# Side-chain replacements in a nanobody against a DUF4382 protein

The target was a DUF4382 domain-containing protein from a Gemmatimonadota bacterium, possibly a single domain of it.

Target sequence: MTVGLAALVAAACPYDRLLTSNGGLAISGGGGGSGPDALFFLVQPNDATAGNIITPAIQVEVLDSLRRPDTAYVNAITMSFAVNNVGARLSGTLSVVPVNGIASFGDLVVDKSASGFILRADGPGALTKTSTPFTIFAP

Starting nanobody, numbered sequentially along the chain: QVQLQESGGGLVQAGGSLRLSCKASGITVSKYAMTWYRQAPGKERELVALILDNGNTYTVDSVKGRFTISRDNVQNTVYLEMNNLKPEDTAVYYCNALGPRRPRRYWGQGTQVTVSS

Here is the predicted structure of the unmutated complex.
Amino acid sequence: MTVGLAALVAAACPYDRLLTSNGGLAISGGGGGSGPDALFFLVQPNDATAGNIITPAIQVEVLDSLRRPDTAYVNAITMSFAVNNVGARLSGTLSVVPVNGIASFGDLVVDKSASGFILRADGPGALTKTSTPFTIFAP
Amino acid sequence: QVQLQESGGGLVQAGGSLRLSCKASGITVSKYAMTWYRQAPGKERELVALILDNGNTYTVDSVKGRFTISRDNVQNTVYLEMNNLKPEDTAVYYCNALGPRRPRRYWGQGTQVTVSS
């Protein structure tokens, strides 16, 4: 179940991409900008149970400096904790090479329960991005 | 019934300061991950700061050094101290409680912060 306020703010429509670029007509052939790429969580980490895979898969989009999808980005996007109150371990496939500018993390697991975990996505040539906070429940 | 009531917003000149408050009832703030979010017109809601049940805090880079989250467990209230405010800080600020039991998230109604040049 999505967070109600996330739905209220039209989280499925990334306004900053539309407001800062003529990319509404843009083709998907990114990589043309001269500045660093940006990362954007298309799918945020959902709440999950310790030891279970976080579903749906977390998706991170790579955007070029003109805020268009960077489908030419070739480096892996790496997931780690930004906030980890209880010393939990993040496991699964932590580094994913994007396909058509989207890195999909479909097997991530957190081994300890707590509220307020935050993930960090990073990759060479891209600015880091943090997720919204989520809860991992005790089994 | 859980309620989060934000207050302390308003109009302030650039360089100024505000303190936002989020008074909670129906939950104990020290048992939740308490969060401030903000949403500017035409923008997605974004995380600003978090205080965890053990008191540890996290503040996003764009406001680090200017904004401080804290809480008062006796008053059951979470604060956002905002200093050196800039026009880009203009937004509706929302308090959120994230906890371990259903319903896991509670939201306040928001308080407007407007920073003029």

All structures and effects on binding below came from computational predictions of the interface, and none was measured.

## D53→N

D53→N was predicted to leave binding essentially unchanged. Both aspartate and asparagine at this CDR2 position hydrogen-bonded to target N85, suggesting that the charge was dispensable. The pose shifted and binder G99 lost its backbone hydrogen bond to target S115. The starting design remained the baseline, the best so far, on which each next mutant was built.

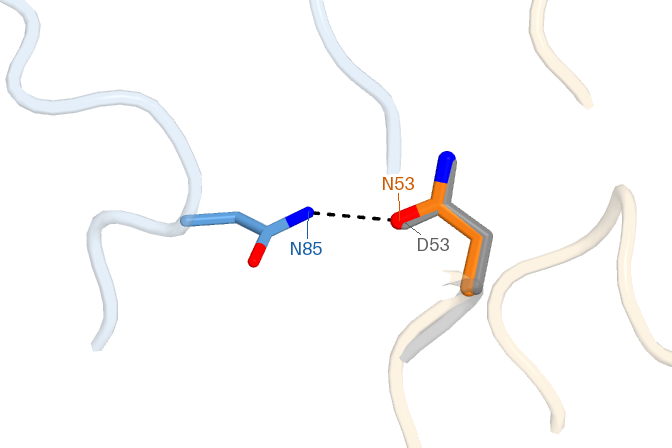
D53→N beside target N85, with the old side chain gray, the new one orange and target residues blue. These views use one predicted model apiece and draw its polar contacts as dashes; only those that persist from model to model count as bonds in the text.

## L98→Y

L98→Y was predicted to impair binding severely. This CDR3 leucine had rested against target P133 and F134, whereas the mutant had no reliable docking arrangement. A larger, hydroxyl-bearing ring may not fit that nonpolar spot, so leucine stayed.

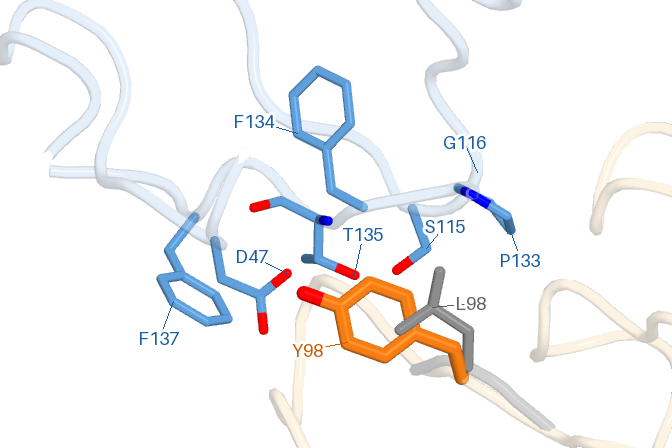
L98→Y overlaid on the baseline pose, near target P133 and F134.

## P100→L

With P100→L in CDR3, binding was predicted to improve. Proline had only grazed target S115, T135 and F137, while leucine packed against target A114 in a shifted pose. Its longer nonpolar side chain and freer backbone probably outweighed the loss of the hydrogen bond from binder G99 to target S115. This became the baseline.

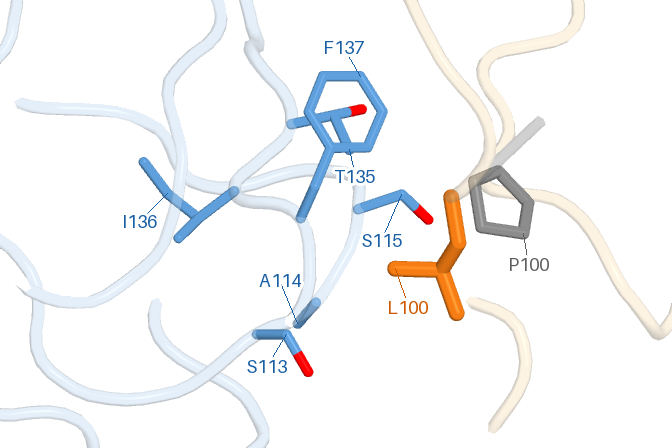
P100→L with target A114, S115, T135 and F137.

## A33→Y + Y58→K

Together, A33→Y + Y58→K were predicted to impair binding greatly, and no dependable pose emerged. A33 in CDR1 had sat against target S115, and Y58 in CDR2 had covered target V83 and I118 while hydrogen-bonding to T130. Crowding at 33 or a charge on that hydrophobic patch could each explain the result. Neither replacement was kept.

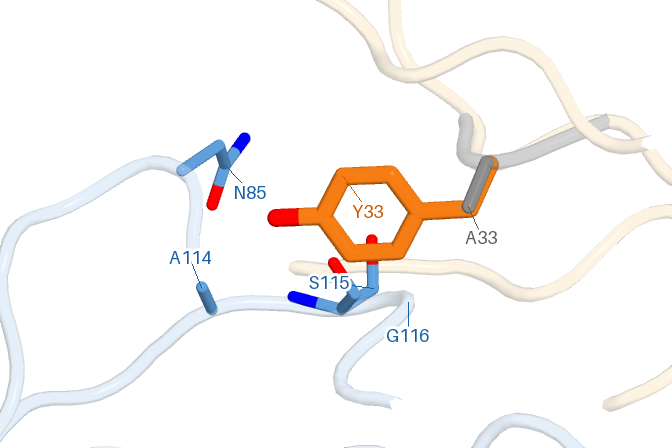
A33→Y overlaid on the baseline pose, near target S115 and G116.

## R102→P + R104→S

R102→P + R104→S was predicted to improve binding substantially and became the baseline. Neither CDR3 position touched the target consistently, before or after. Nearby, however, binder P103 gained packing on target F137, and the backbone hydrogen bond to target S115 passed from binder L98 to L100. Binder L50 also reached target V83.

Proline restricts the backbone, and losing two arginines reduces positive charge, so the loop may have settled into a better shape. The two contributions could not be separated.

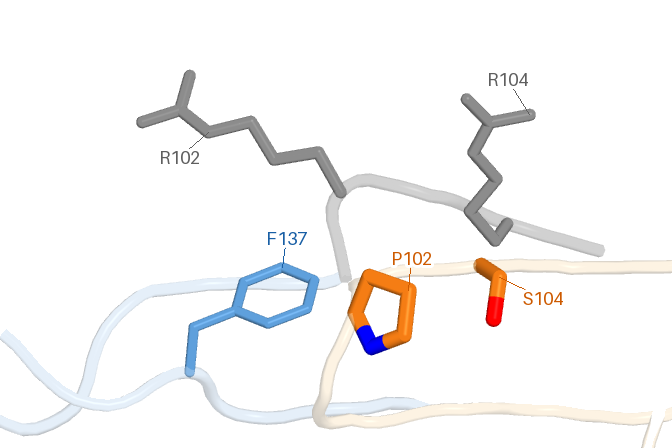
R102→P + R104→S with target F137.

## L52→H

The prediction for L52→H in CDR2 was impaired binding. Histidine kept leucine's contacts with target N85 and G116 and added V83. However, binder L50 traded target V83 and I118 for P133, and binder L100 lost its hydrogen bond to target S115. The ring seemed to gain its contact at the expense of other residues, and the baseline stood.

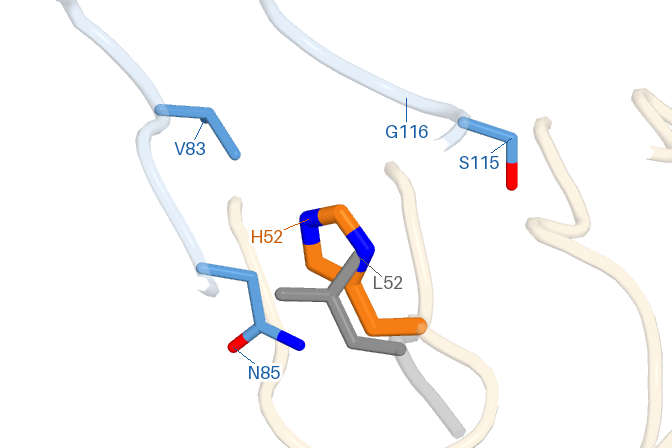
L52→H with target V83, N85 and G116.

## L52→I + R101→Y

The double mutant L52→I + R101→Y was predicted to impair binding and was dropped. Isoleucine retained target N85 but lost G116, perhaps because it branches closer to the backbone than leucine. In CDR3, tyrosine merely brushed target S113 and A138, as arginine had. The visible loss was at 52, though either replacement could have contributed.

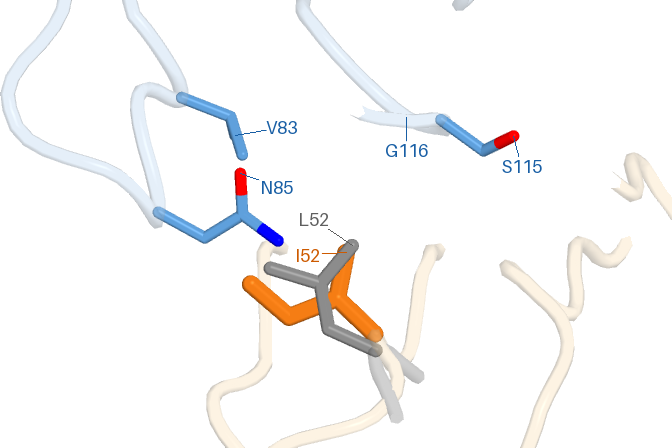
L52→I with target N85 and G116.

## L50→I + P103→W

Binding was predicted to be impaired by L50→I + P103→W. In CDR2, isoleucine kept target G116 but exchanged V83 and I118 for P133, which binder T35 now also contacted. Tryptophan extended proline's contact with target F137 to T135 and D47, hydrogen-bonding to the latter. These gains apparently did not offset lost hydrophobic packing or an altered CDR3, and both original residues stayed.

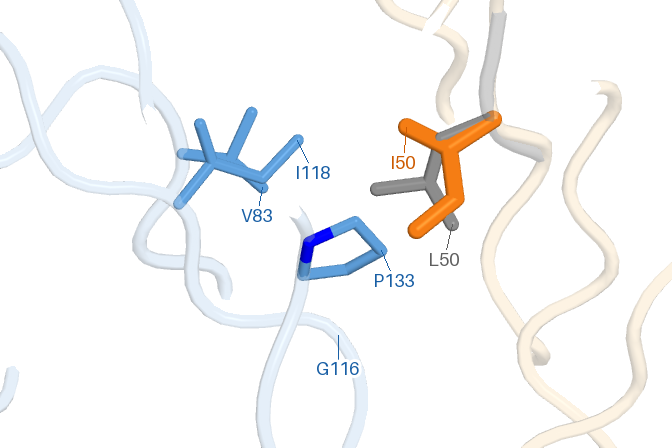
L50→I with target V83, G116, I118 and P133.

## A33→S + L52→W

A33→S + L52→W was predicted to impair binding sharply, leaving the nanobody's placement uncertain. The original residues had lain against target S115 and against N85 and G116, respectively. Tryptophan's bulk seemed the likelier problem, although serine's added polarity was not tested alone. The baseline was unchanged.

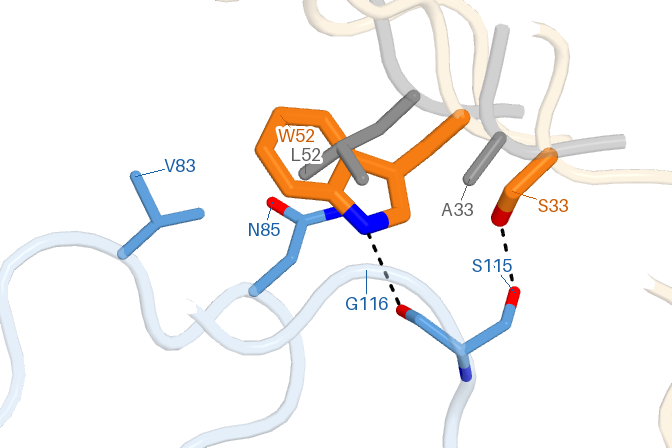
A33→S + L52→W with target N85, S115 and G116.

## Y58→H + L100→W

For Y58→H + L100→W, the model predicted impaired binding. Histidine still touched target V83 and I118 but lost A82 and the hydrogen bond to T130, while binder L50 lost target V83. Tryptophan kept the backbone hydrogen bond to target S115, which binder L98 now bonded as well, and packed on S113, A114, S115 and T135, giving up F137. Thinner hydrophobic coverage at either site may explain the decline, and the pair was discarded.

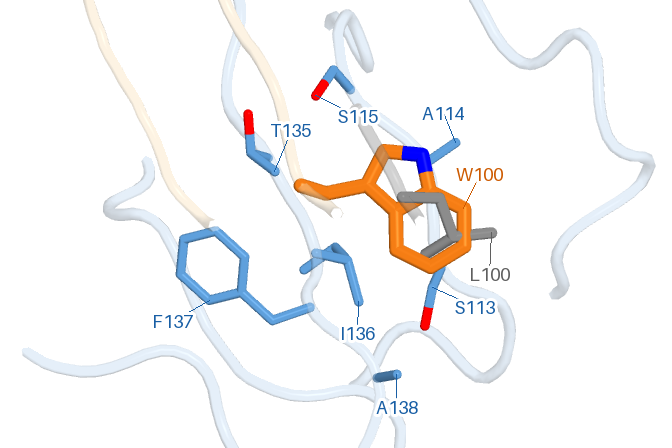
L100→W with target S113, A114, S115, T135 and F137.

## P103→L

On its own, P103→L was predicted to impair binding heavily. Leucine touched more of the target than proline had, adding D47 and T135 to F137. Yet binder L100, while gaining target T135, lost its backbone hydrogen bond to S115. Proline was retained, and its value probably lay in shaping CDR3, which extra contacts could not replace.

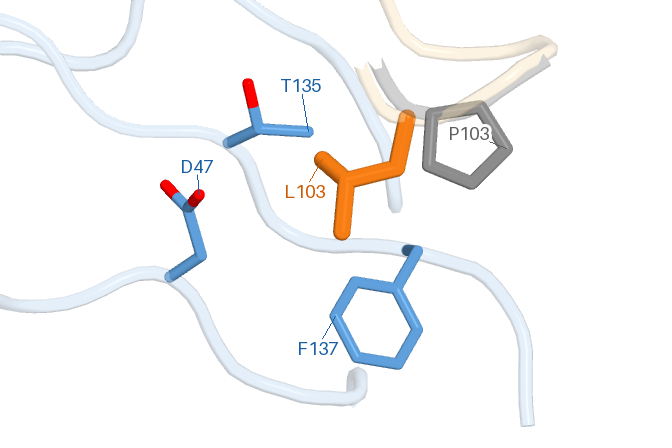
P103→L with target D47, T135 and F137.

## L52→T + G99→Q

A large impairment of binding was predicted for L52→T + G99→Q, with no convincing complex. Threonine is shorter and more polar than the leucine that had covered target N85 and G116. G99 in CDR3 had only skimmed target S115 and T135, but glutamine might crowd that gap or restrict the loop. Neither was carried forward.

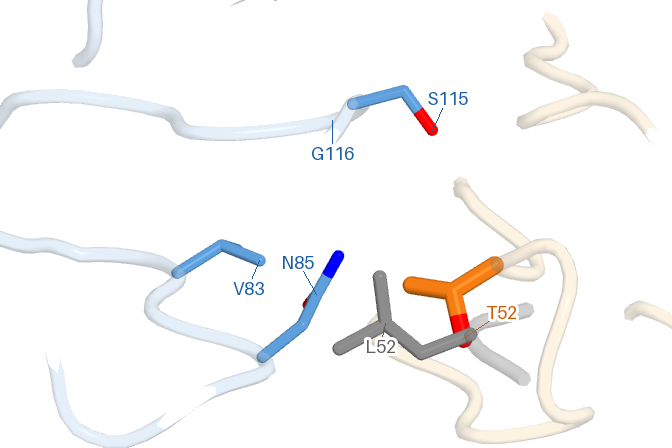
L52→T with target N85 and G116.

## T35→R + L50→M

T35→R + L50→M was predicted to impair binding drastically and gave no trustworthy pose. T35 in CDR1 had been just within reach of target P133, and L50 had spanned target V83, G116 and I118. A long, charged arginine could be hard to accommodate there, though flexible methionine might also have packed less well. The baseline held.

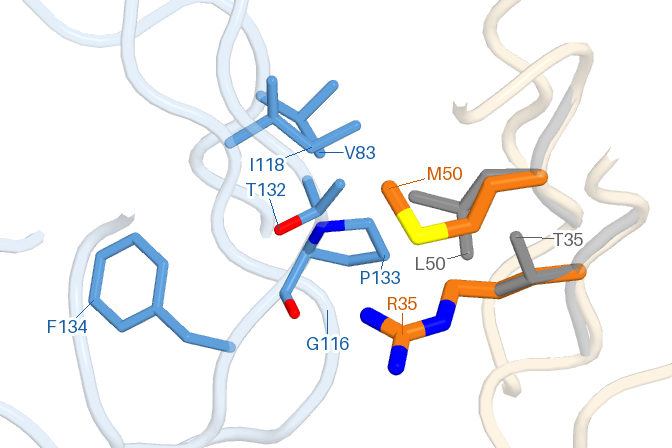
T35→R + L50→M overlaid on the baseline pose, near target V83, G116, I118 and P133.

## A33→E

The single replacement A33→E was predicted to impair binding strongly. Alanine's methyl group had fitted against target S115, whereas the glutamate mutant could not be placed with confidence. This suggested too little room for a larger side chain, particularly a charged one, and alanine stayed.

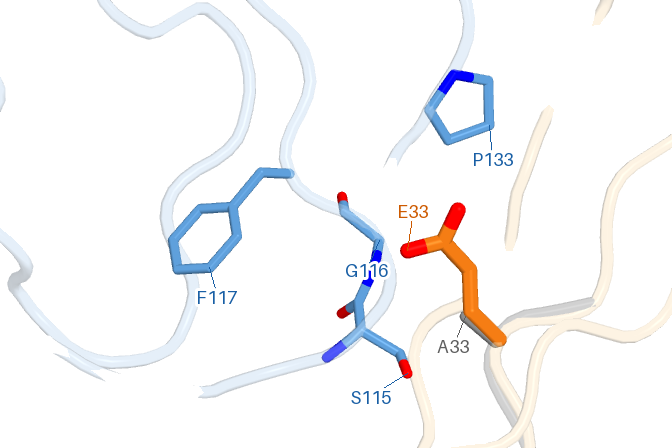
A33→E overlaid on the baseline pose, near target S115 and G116.

## Y58→V + P103→F

Combining Y58→V + P103→F was predicted to impair binding markedly, with no reliable pose to inspect. Valine probably lacked the reach of tyrosine across target A82, V83, I118 and T130. Phenylalanine removed the proline beside target F137, a loss already costly in the leucine mutant. Both were set aside.

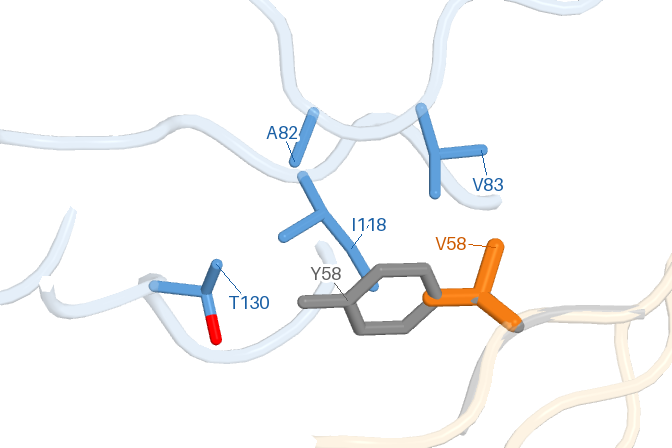
Y58→V overlaid on the baseline pose, near target A82, V83, I118 and T130.

## T35→S + Y58→F

T35→S + Y58→F was predicted to improve binding and became the baseline. Serine, like threonine, made only glancing contact with target P133. Phenylalanine kept target V83 and I118, lost A82, and packed against T130 instead of hydrogen-bonding to it. Binder L98 gained target F134, while binder L50 lost V83.

The tyrosine hydroxyl thus appeared dispensable. A less polar ring may have suited the patch, or the smaller serine may have allowed closer seating, but neither was tested alone.

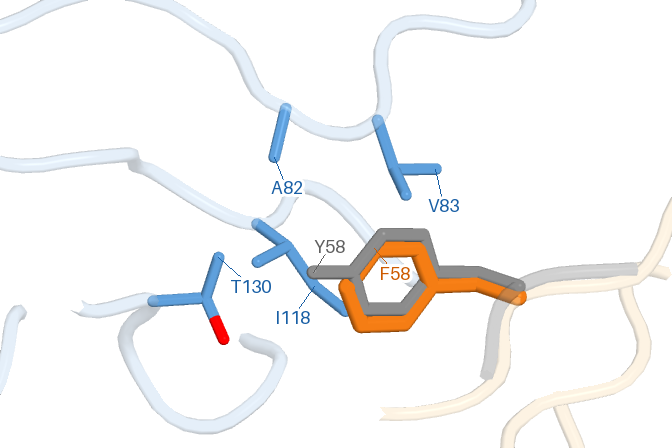
Y58→F with target A82, V83, I118 and T130.

## F58→H + L98→F

With F58→H + L98→F, binding was predicted to be badly impaired, and no credible pose remained. Histidine put a smaller, polar ring where phenylalanine had covered target V83, I118 and T130. Phenylalanine at 98 echoed the earlier tyrosine, suggesting that ring bulk was unwelcome beside target P133 and F134 even without a hydroxyl. The pair was not kept.

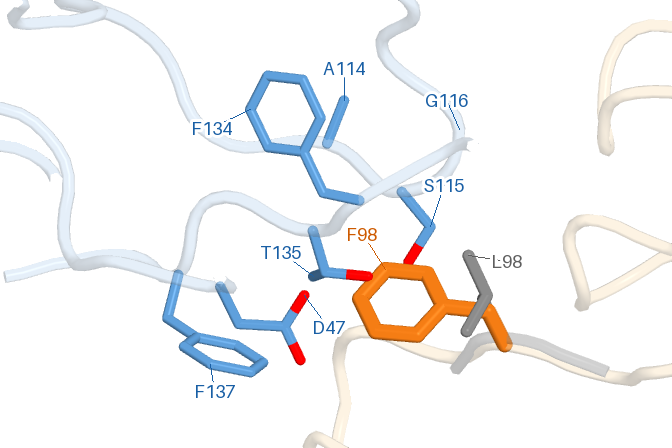
L98→F overlaid on the baseline pose, near target S115, F134 and T135.

## L52→H with S35 and F58

In this background, L52→H was again predicted to impair binding. Histidine retained target N85 and G116, added V83 and hydrogen-bonded to the G116 backbone. But binder L50 exchanged target G116 and I118 for P133, and binder L98 lost target F134. Once more, local gains seemed to cost hydrophobic packing elsewhere, so leucine stayed.

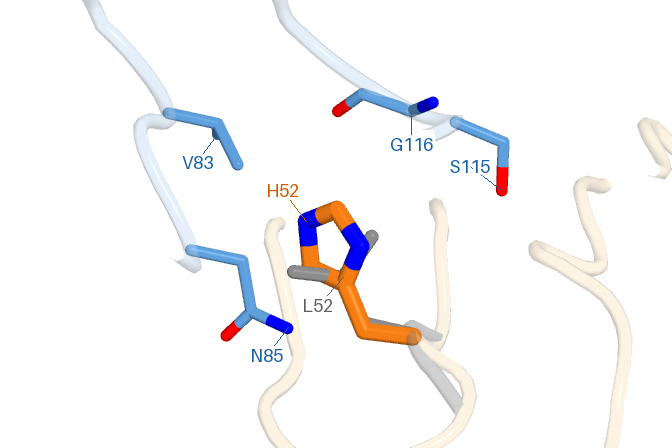
L52→H near target V83, N85 and G116, with the old binder overlaid on the new pose.

## What this target wants from a binder

The best design carried T35→S + Y58→F + P100→L + R102→P + R104→S. It was predicted to bind far better than the starting nanobody, with a confidently modelled interface.

Final sequence: QVQLQESGGGLVQAGGSLRLSCKASGITVSKYAMSWYRQAPGKERELVALILDNGNTFTVDSVKGRFTISRDNVQNTVYLEMNNLKPEDTAVYYCNALGLRPPSRYWGQGTQVTVSS

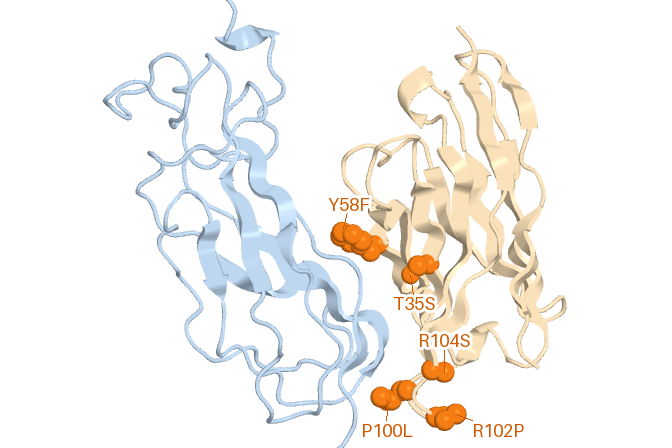
The final complex, with the target pale blue, the binder pale orange and side chains that differ from the start as orange spheres.

The predictions favored mostly nonpolar, closely fitting side chains. In CDR2, that meant leucine at 50 against target G116 and I118, leucine at 52 against N85 and G116, and phenylalanine at 58 over V83, I118 and T130. In CDR1, they favored small residues: alanine at 33 against target S115, and serine at 35, the latter tested only alongside F58.

In CDR3, they favored leucine at 98 against target P133 and F134, and leucine at 100 against S113, A114 and F137, with its backbone bonded to S115. Proline at 103 rested on target F137, apparently helped by the binder's P102 and S104 pair. Binder framework residues Y37 and L47 also packed on target P133, and binder R105 formed a salt bridge with target D47, but these three were never varied.

The predictions argued against bulk or charge at 33, aromatic rings at 98, histidine at 52 and replacing proline at 103. Extra contacts were a poor guide when they came at the cost of existing hydrophobic packing or the backbone hydrogen bond to target S115.